# Side-chain substitutions in a minibinder against a RelE/ParE family toxin

The target, a type II toxin-antitoxin system RelE/ParE family toxin from the Bacteroidota/Chlorobiota group: MSNLRKPIKVRLLKEAEEYFFAQSEKVQVKFHLAFDKVEAGHKGKWFEKLKGTDGLYEFRQSDHQKFYRVFAFWDSEERNTLIIGTHGFDKKSNKTPRKEIRKAEQIKRKYFETKISIK

The starting binder, 72 residues long: MTLEELFERMLSNPENRRYAEEQGRRYEAWEAEYRRRHGGRAPSAADLPEDDLLDLAIGALFEYLMEKRRRQ

Predicted structure:
Amino acid sequence: MSNLRKPIKVRLLKEAEEYFFAQSEKVQVKFHLAFDKVEAGHKGKWFEKLKGTDGLYEFRQSDHQKFYRVFAFWDSEERNTLIIGTHGFDKKSNKTPRKEIRKAEQIKRKYFETKISIK
Amino acid sequence: MTLEELFERMLSNPENRRYAEEQGRRYEAWEAEYRRRHGGRAPSAADLPEDDLLDLAIGALFEYLMEKRRRQ
């Protein structure tokens, strides 16, 4: 793999952005730090690939009250390598609901379909 | 909005400010222990514990802003 890499950019689609700004300012800071760390190439349990999905990744935050999640995927067709946030949701347990996975995969498909039709 | 601007907004809430101050003390204690184990060498962001990474990053950011304000 080449060490000459495209800059990583984290971009939030509308629903992910709406979720982000609906959270407390502390949770927003924690997510922003996670996005910045990914852009700098850092790894951690706060951002992992979801096994058994069509290329989905999950940003993870938590506090004493609940778990916060934002799904994402790579857009390798961009000149820059991009991670695209699809939407966010609150988790009550460690298990990611399959409903949310299906939603994120649907958003990913629509993203690439829209991109192709514009070209 | 920049991270610094968002963090300043976070700190305007007293509970969030107390949280950030607590993380700042945690970061300083962690940094001092790191230096003790590494011959006085300062840690980098990559050295932060994975499970505490973001809380300690908030602590580091808090200490940075307090130091910056003292120099004004």

The site centred on a target helix that presented hydrophobic Val29 and Leu33 among Glu25, Lys26, Lys30 and His32, beside a loop carrying Lys45 and Trp46. The binder's first helix lay against the target helix, using Leu3, Leu6, Phe7 and Met10. Binder Arg9 and Asp55 formed salt bridges with target Glu25 and Lys30, respectively, and a long binder loop reached the target loop.

All structures and outcomes here were computed, so they are plausible predictions that no experiment has checked. Each round substituted residues in the baseline, the best binder up to that point, and was compared with it.

## Round 1: positions 7 and 16

Phenylalanine 7 was changed to tyrosine and asparagine 16 to alanine. Predicted affinity fell sharply, and the model could not place the binder reliably. Binder Phe7 had rested on target Val29, while binder Asn16 only grazed target Lys26. A hydroxyl may have suited that nonpolar contact poorly, but either substitution could have been responsible.

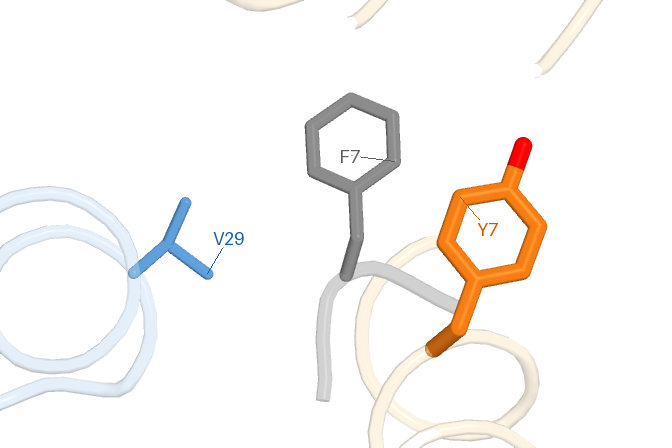
Phenylalanine 7 to tyrosine near target Val29, overlaid on the earlier pose, with the old side chain gray, the new one orange and target residues blue. Each close-up shows one of several predicted models, with close polar atoms joined by dashes; the description keeps to bonds found in a majority of the models.

## Round 2: positions 46 and 58

Alanine 46 became serine and isoleucine 58 became leucine. Predicted binding was greatly improved, and this design became the baseline.

Binder loop position 46 brushed target His42 before and after. In the third helix, Leu58 kept isoleucine's contacts with target Val29 and Leu33 but left Lys30. Binder Glu50 lost both a hydrogen bond to the backbone of target Lys45 and its proximity to the like charge of target Glu48. A better hydrophobic fit or less repulsion may have helped, though neither substitution was tested alone.

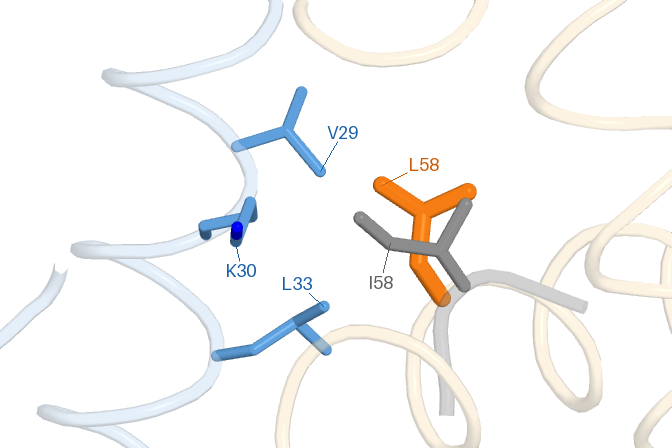
Isoleucine 58 to leucine, with target Val29, Lys30 and Leu33.

## Round 3: position 10

Methionine 10, in the first helix, was changed to phenylalanine. By the model, this variant was far less likely to bind. Both side chains lay against target Glu25, Lys26 and Val29, and binder Asp51 even gained a salt bridge to target Lys45. The contacts did not explain the loss; perhaps flexible methionine fitted more easily than a rigid ring.

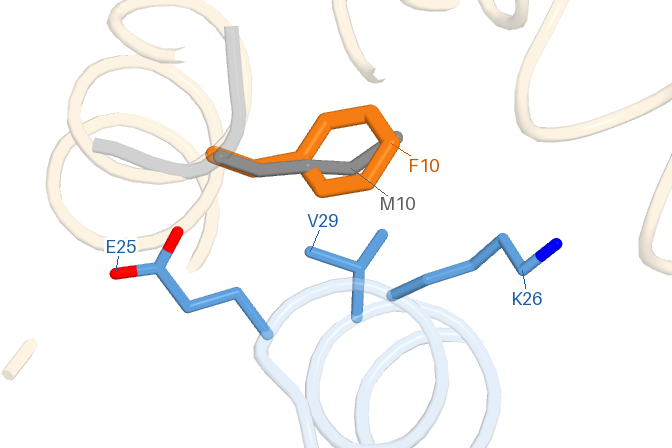
Methionine 10 to phenylalanine, with target Glu25, Lys26 and Val29.

## Round 4: position 51

Changing aspartate 51 to glutamate reduced predicted binding. The substitution kept the charge and lengthened this loop side chain by one carbon. Neither version touched the target consistently, so the interface offered no explanation.

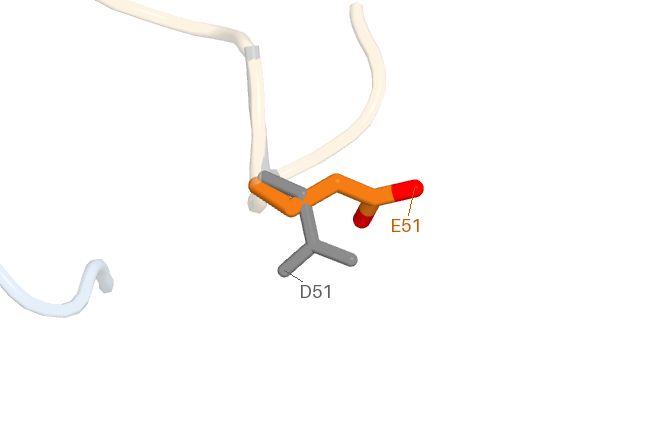
Aspartate 51 to glutamate, with the old binder overlaid on the new pose and no target residue near enough to draw.

## Round 5: position 50

Glutamate 50 was shortened to aspartate, and predicted affinity fell. The glutamate had skimmed target Lys43, Gly44 and Lys45, whereas the aspartate skimmed Lys43 and Trp46. Reach may have mattered beside this lysine-bearing loop, although such light contacts were thin evidence.

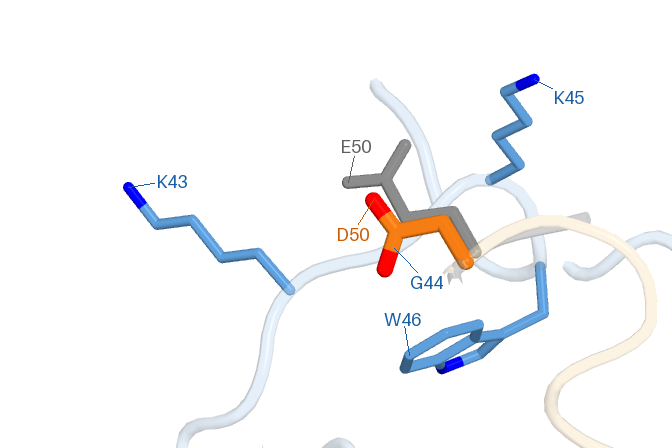
Glutamate 50 to aspartate, with target Lys43, Gly44, Lys45 and Trp46.

## Round 6: positions 50 and 57

Glutamate 50 became isoleucine and alanine 57 became phenylalanine. Predicted binding was severely reduced, with no dependable docked arrangement. The first substitution removed a negative charge near target Lys43 and Lys45. The second put a large ring in the third helix, where alanine had just reached target Leu33 and Lys37. Lost attraction, crowding or both could have been the cause.

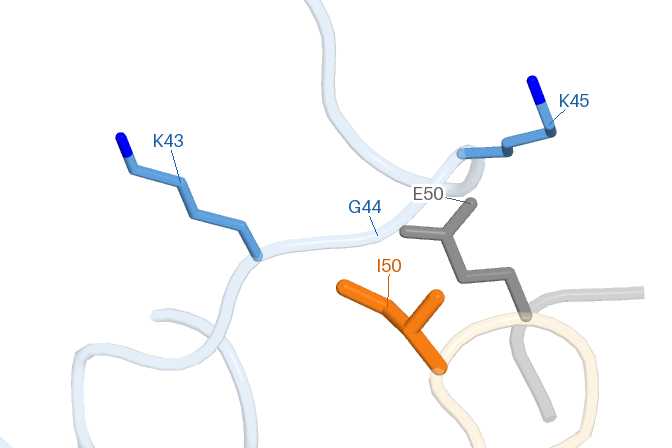
Glutamate 50 to isoleucine, with target Lys43, Gly44 and Lys45.

## Round 7: position 16

With asparagine 16 changed to threonine, the binder was much less likely to bind, by the model, and its placement became uncertain. The asparagine's slight contact with target Lys26 hardly accounted for this. Asparagine can hydrogen-bond to nearby backbone, so it may have supported the binder's own shape around the second helix.

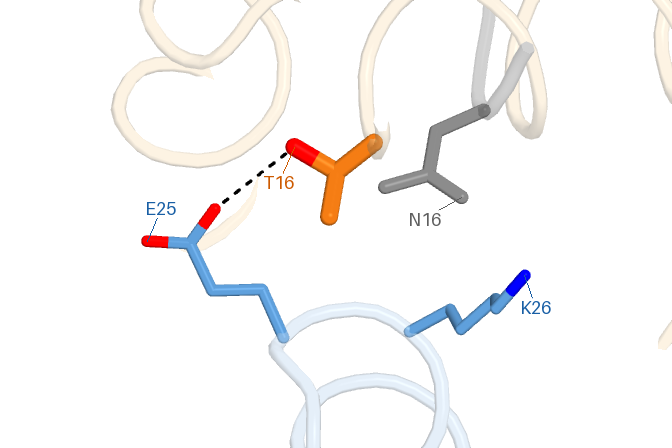
Asparagine 16 to threonine, with target Glu25 and Lys26.

## Round 8: positions 10 and 50

Methionine 10 to phenylalanine was combined with glutamate 50 to aspartate. Predicted affinity dropped steeply. Binder Phe10 kept methionine's partners, binder Asp50 lightly touched target Gly44 and Lys45, and binder Leu6 gained contact with target His32. Each substitution had been unfavorable alone, and pairing them rescued neither.

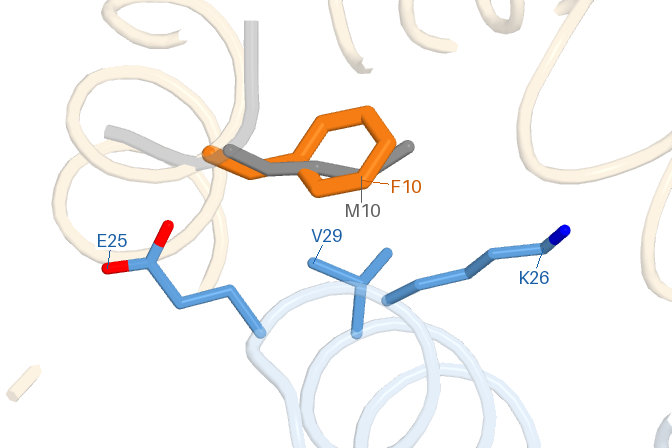
Methionine 10 to phenylalanine, with target Glu25, Lys26 and Val29.

## Round 9: positions 3 and 10

Leucine 3 was changed to threonine and methionine 10 to tryptophan. A large fall in predicted affinity followed, and the model settled on no trustworthy pose. Binder Leu3 had covered target His32 and Leu33, and binder Met10 had covered target Glu25, Lys26 and Val29. Shrinking one contact while enlarging the other may have unseated the first helix.

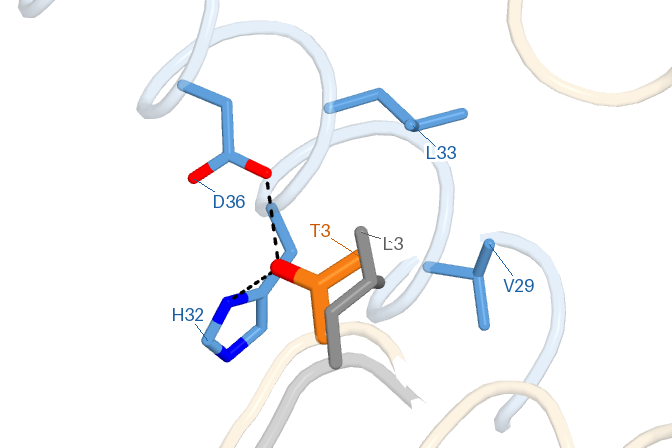
Leucine 3 to threonine, with target Val29, His32, Leu33 and Asp36.

## Round 10: positions 10 and 15

Methionine 10 became phenylalanine and glutamate 15 became lysine. Predicted binding was greatly reduced. The ring met the same target residues as methionine, and binder position 15, in the second helix, had no stable target contact with either charge. Phe10 alone had produced a large loss, so the charge reversal could not be judged.

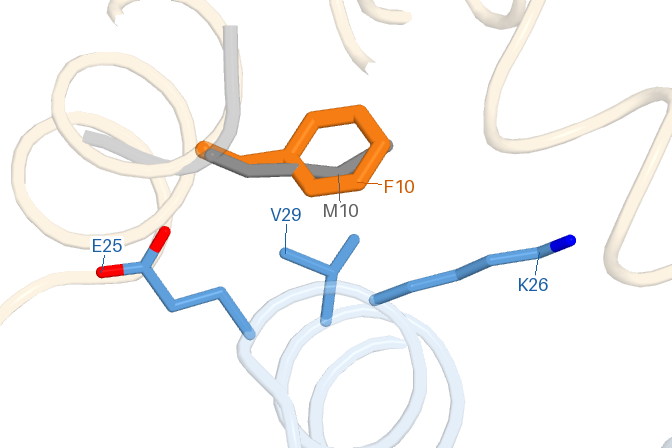
Methionine 10 to phenylalanine, with target Glu25, Lys26 and Val29.

## Round 11: position 3

Leucine 3 to threonine, on its own, made the design far less likely to bind, by the model. Binder Thr3 still touched target Leu33 and formed hydrogen bonds with target His32 and Asp36, but binder Leu6 came away from target Gln28 and Val29. The new polar bonds apparently did not repay the lost hydrophobic packing. Such bonds often gain little, because they replace bonds to water.

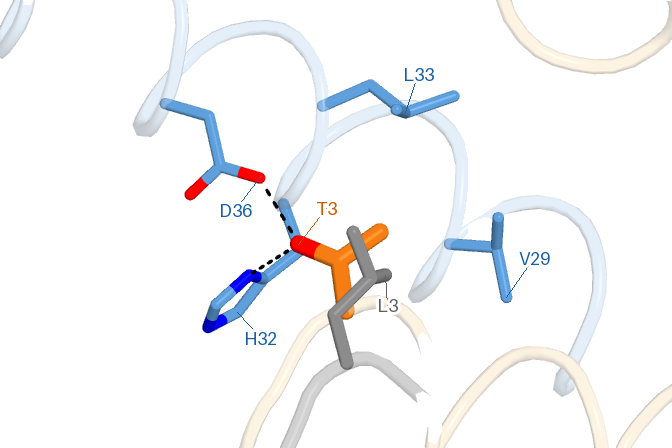
Leucine 3 to threonine, with target Val29, His32, Leu33 and Asp36.

## Round 12: positions 16 and 46

Asparagine 16 was changed to serine and serine 46 to aspartate. Predicted affinity fell a long way, and no reliable complex emerged. The original binder residues had only brushed target Lys26 and His42, respectively. Every replacement of Asn16 had now coincided with an uncertain pose, which suggested a structural role, though Asp46 could also have contributed.

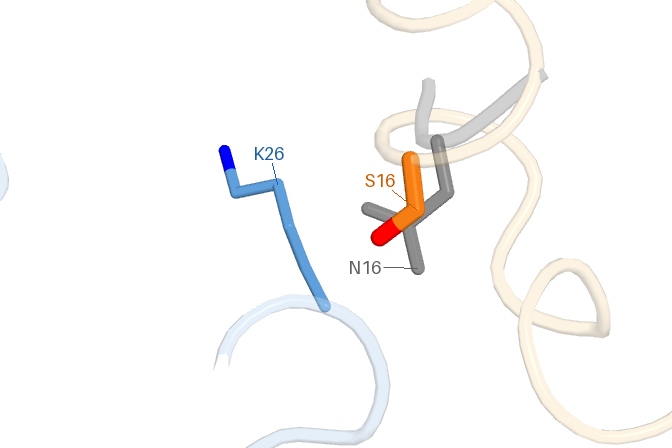
Asparagine 16 to serine near target Lys26, overlaid on the earlier pose.

## Round 13: position 54

Leucine 54, at the end of the long loop, was changed to glycine. Predicted affinity rose, and this variant became the baseline, with Ser46 and Leu58 retained.

The leucine had pressed against target Lys30, Leu33 and Ala34, while glycine only grazed Lys30 and Leu33. In exchange, binder Glu50 formed a backbone-to-backbone hydrogen bond with target Lys45. Binder Leu53 gained packing against that lysine and a backbone hydrogen bond to target Gln61. Glycine's small size and conformational freedom probably let the loop settle more closely onto the target.

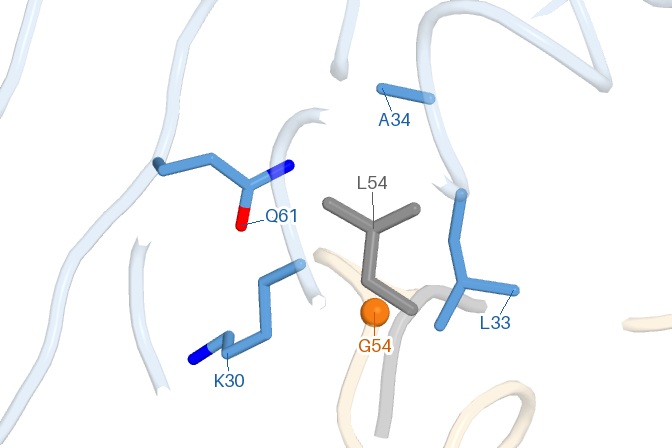
Leucine 54 to glycine, with target Lys30, Leu33, Ala34 and Gln61.

## Round 14: positions 44 and 50

Serine 44 became threonine and glutamate 50 became aspartate. Predicted binding was reduced. Binder loop position 44 had no lasting target contact in either form. Binder Asp50 lay against target Gly44, Lys45 and Trp46 and hydrogen-bonded to the Lys45 backbone, but binder Leu53 lost its hold on target Lys45 and Gln61. The loop seemed to have shifted unfavorably, consistent with the earlier preference for glutamate.

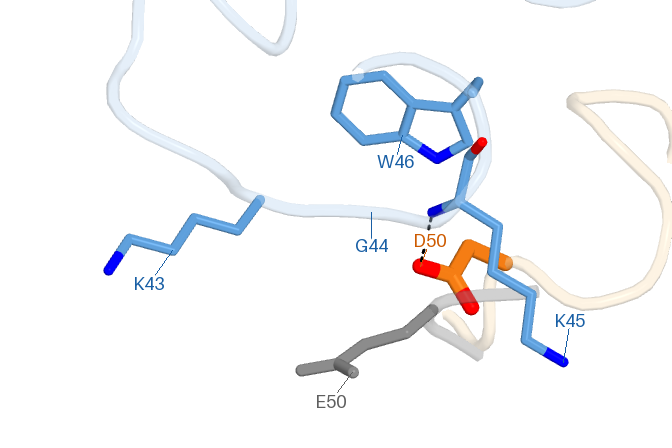
Glutamate 50 to aspartate, with target Lys43, Gly44, Lys45 and Trp46.

## Round 15: positions 10 and 44

Methionine 10 to phenylalanine was paired with serine 44 to threonine. Predicted binding was essentially unchanged, and the baseline was kept. Binder Phe10 again met target Glu25, Lys26 and Val29, while binder Thr44 made no consistent contact. Nothing at the interface explained why the ring was tolerated here.

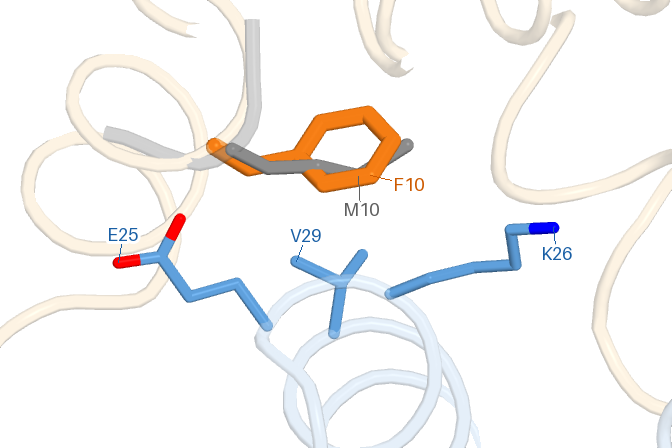
Methionine 10 to phenylalanine, with target Glu25, Lys26 and Val29.

## Round 16: positions 10 and 48

Methionine 10 and leucine 48 were both changed to phenylalanine. The model rated this variant much less likely to bind. Binder position 10 kept its partners, and binder loop position 48 had no regular target contact before or after, so the contacts did not locate the cause.

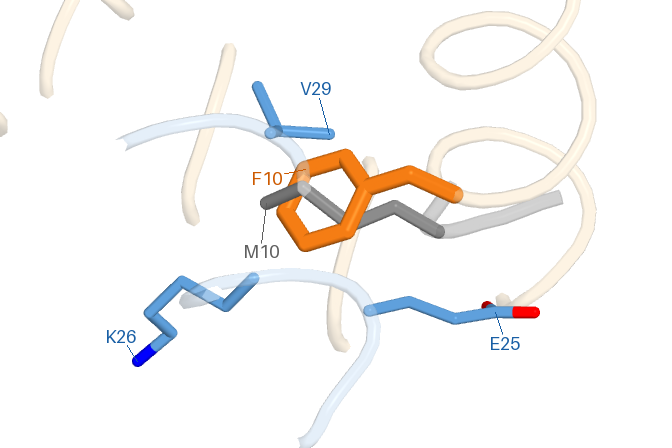
Methionine 10 to phenylalanine, with target Glu25, Lys26 and Val29.

## Round 17: position 10

Methionine 10 to phenylalanine was tested alone on the Gly54 baseline, and predicted affinity fell sharply. The ring's target partners again matched methionine's. Comparison with round 15 suggested that binder Thr44 had offset the penalty, by a route the contacts did not reveal.

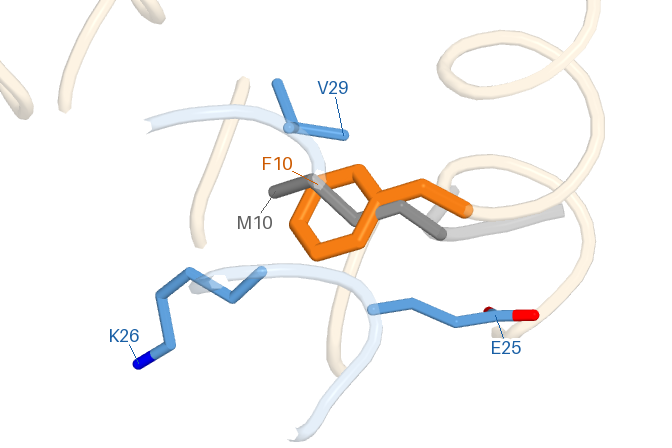
Methionine 10 to phenylalanine, with target Glu25, Lys26 and Val29.

## Round 18: position 51

Aspartate 51 to glutamate, on the same baseline, greatly reduced predicted binding. The aspartate's faint contact with target Lys45 disappeared, as did the backbone hydrogen bond between binder Glu50 and that lysine. Together with round 4, this suggested that the shorter side chain helped to shape the loop.

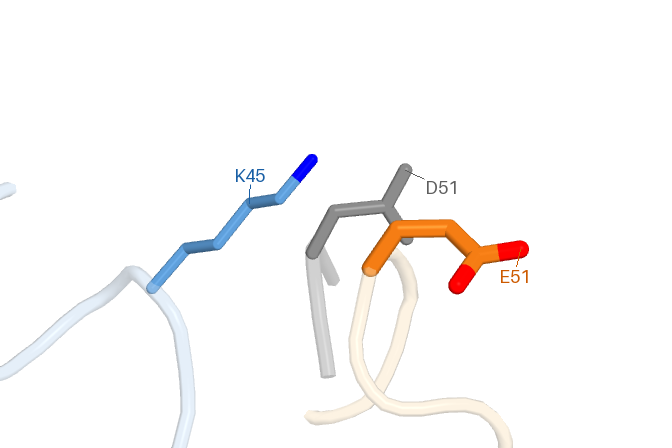
Aspartate 51 to glutamate, with target Lys45.

## Round 19: positions 3 and 58

Leucine 3 was changed to phenylalanine and leucine 58 back to isoleucine. Predicted affinity stayed about level, so the baseline stood. Binder Phe3 added target Val29 to its contacts with His32 and Leu33. Binder Ile58 touched target Lys30 as well as Val29, and binder Leu6 reached target Glu25. The extra contacts brought no net benefit, though opposing effects may have cancelled.

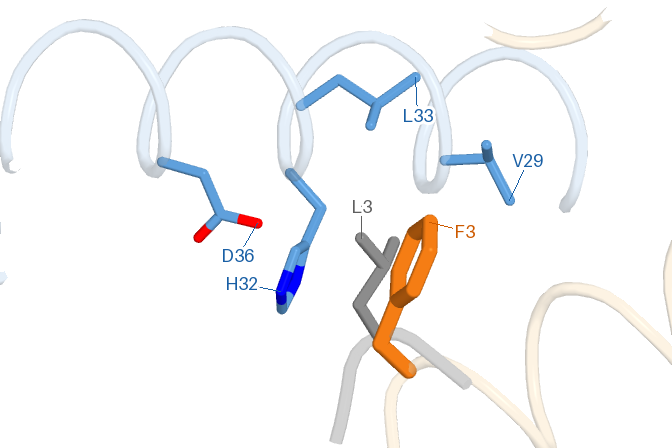
Leucine 3 to phenylalanine, with target Val29, His32, Leu33 and Asp36.

## What the target wants from a binder

The best design came from round 13 and carried alanine 46 to serine, leucine 54 to glycine and isoleucine 58 to leucine. Its predicted binding was greatly improved over the start, with a confidently modelled interface.

Its sequence: MTLEELFERMLSNPENRRYAEEQGRRYEAWEAEYRRRHGGRAPSASDLPEDDLGDLALGALFEYLMEKRRRQ

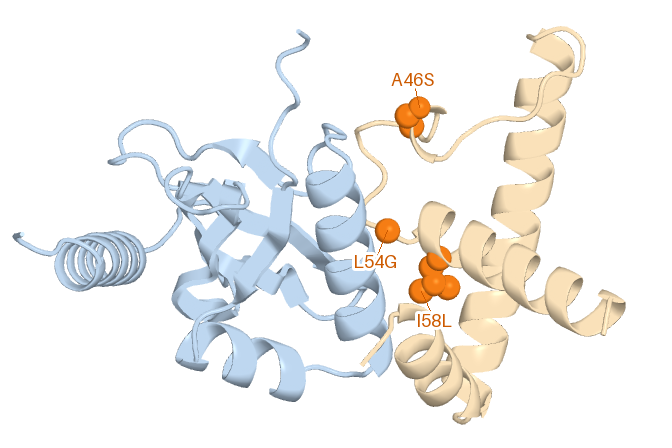
The final complex, with the target pale blue, the binder pale orange and side chains that differ from the start as orange spheres.

The predictions favored hydrophobic cover for target Val29, His32 and Leu33, supplied by binder Leu3, Leu6, Phe7, Met10 and Leu58. Position 3 suited a sizeable nonpolar side chain, and position 10 generally suited flexible methionine. Around this core, binder Tyr19 lay against target Lys26, while binder Arg9 and Asp55 paired with target Glu25 and Lys30; these three binder positions were never varied.

In the loop, the predictions favored glutamate at 50, aspartate at 51 and glycine at 54. With that combination, binder Glu50 bonded to the backbone of target Lys45, and binder Leu53 engaged target Lys45, Trp46 and Gln61. The predictions argued against threonine at 3, aromatic rings at 10 in most settings, replacing Asn16, and changing the length of either acidic side chain at 50 or 51.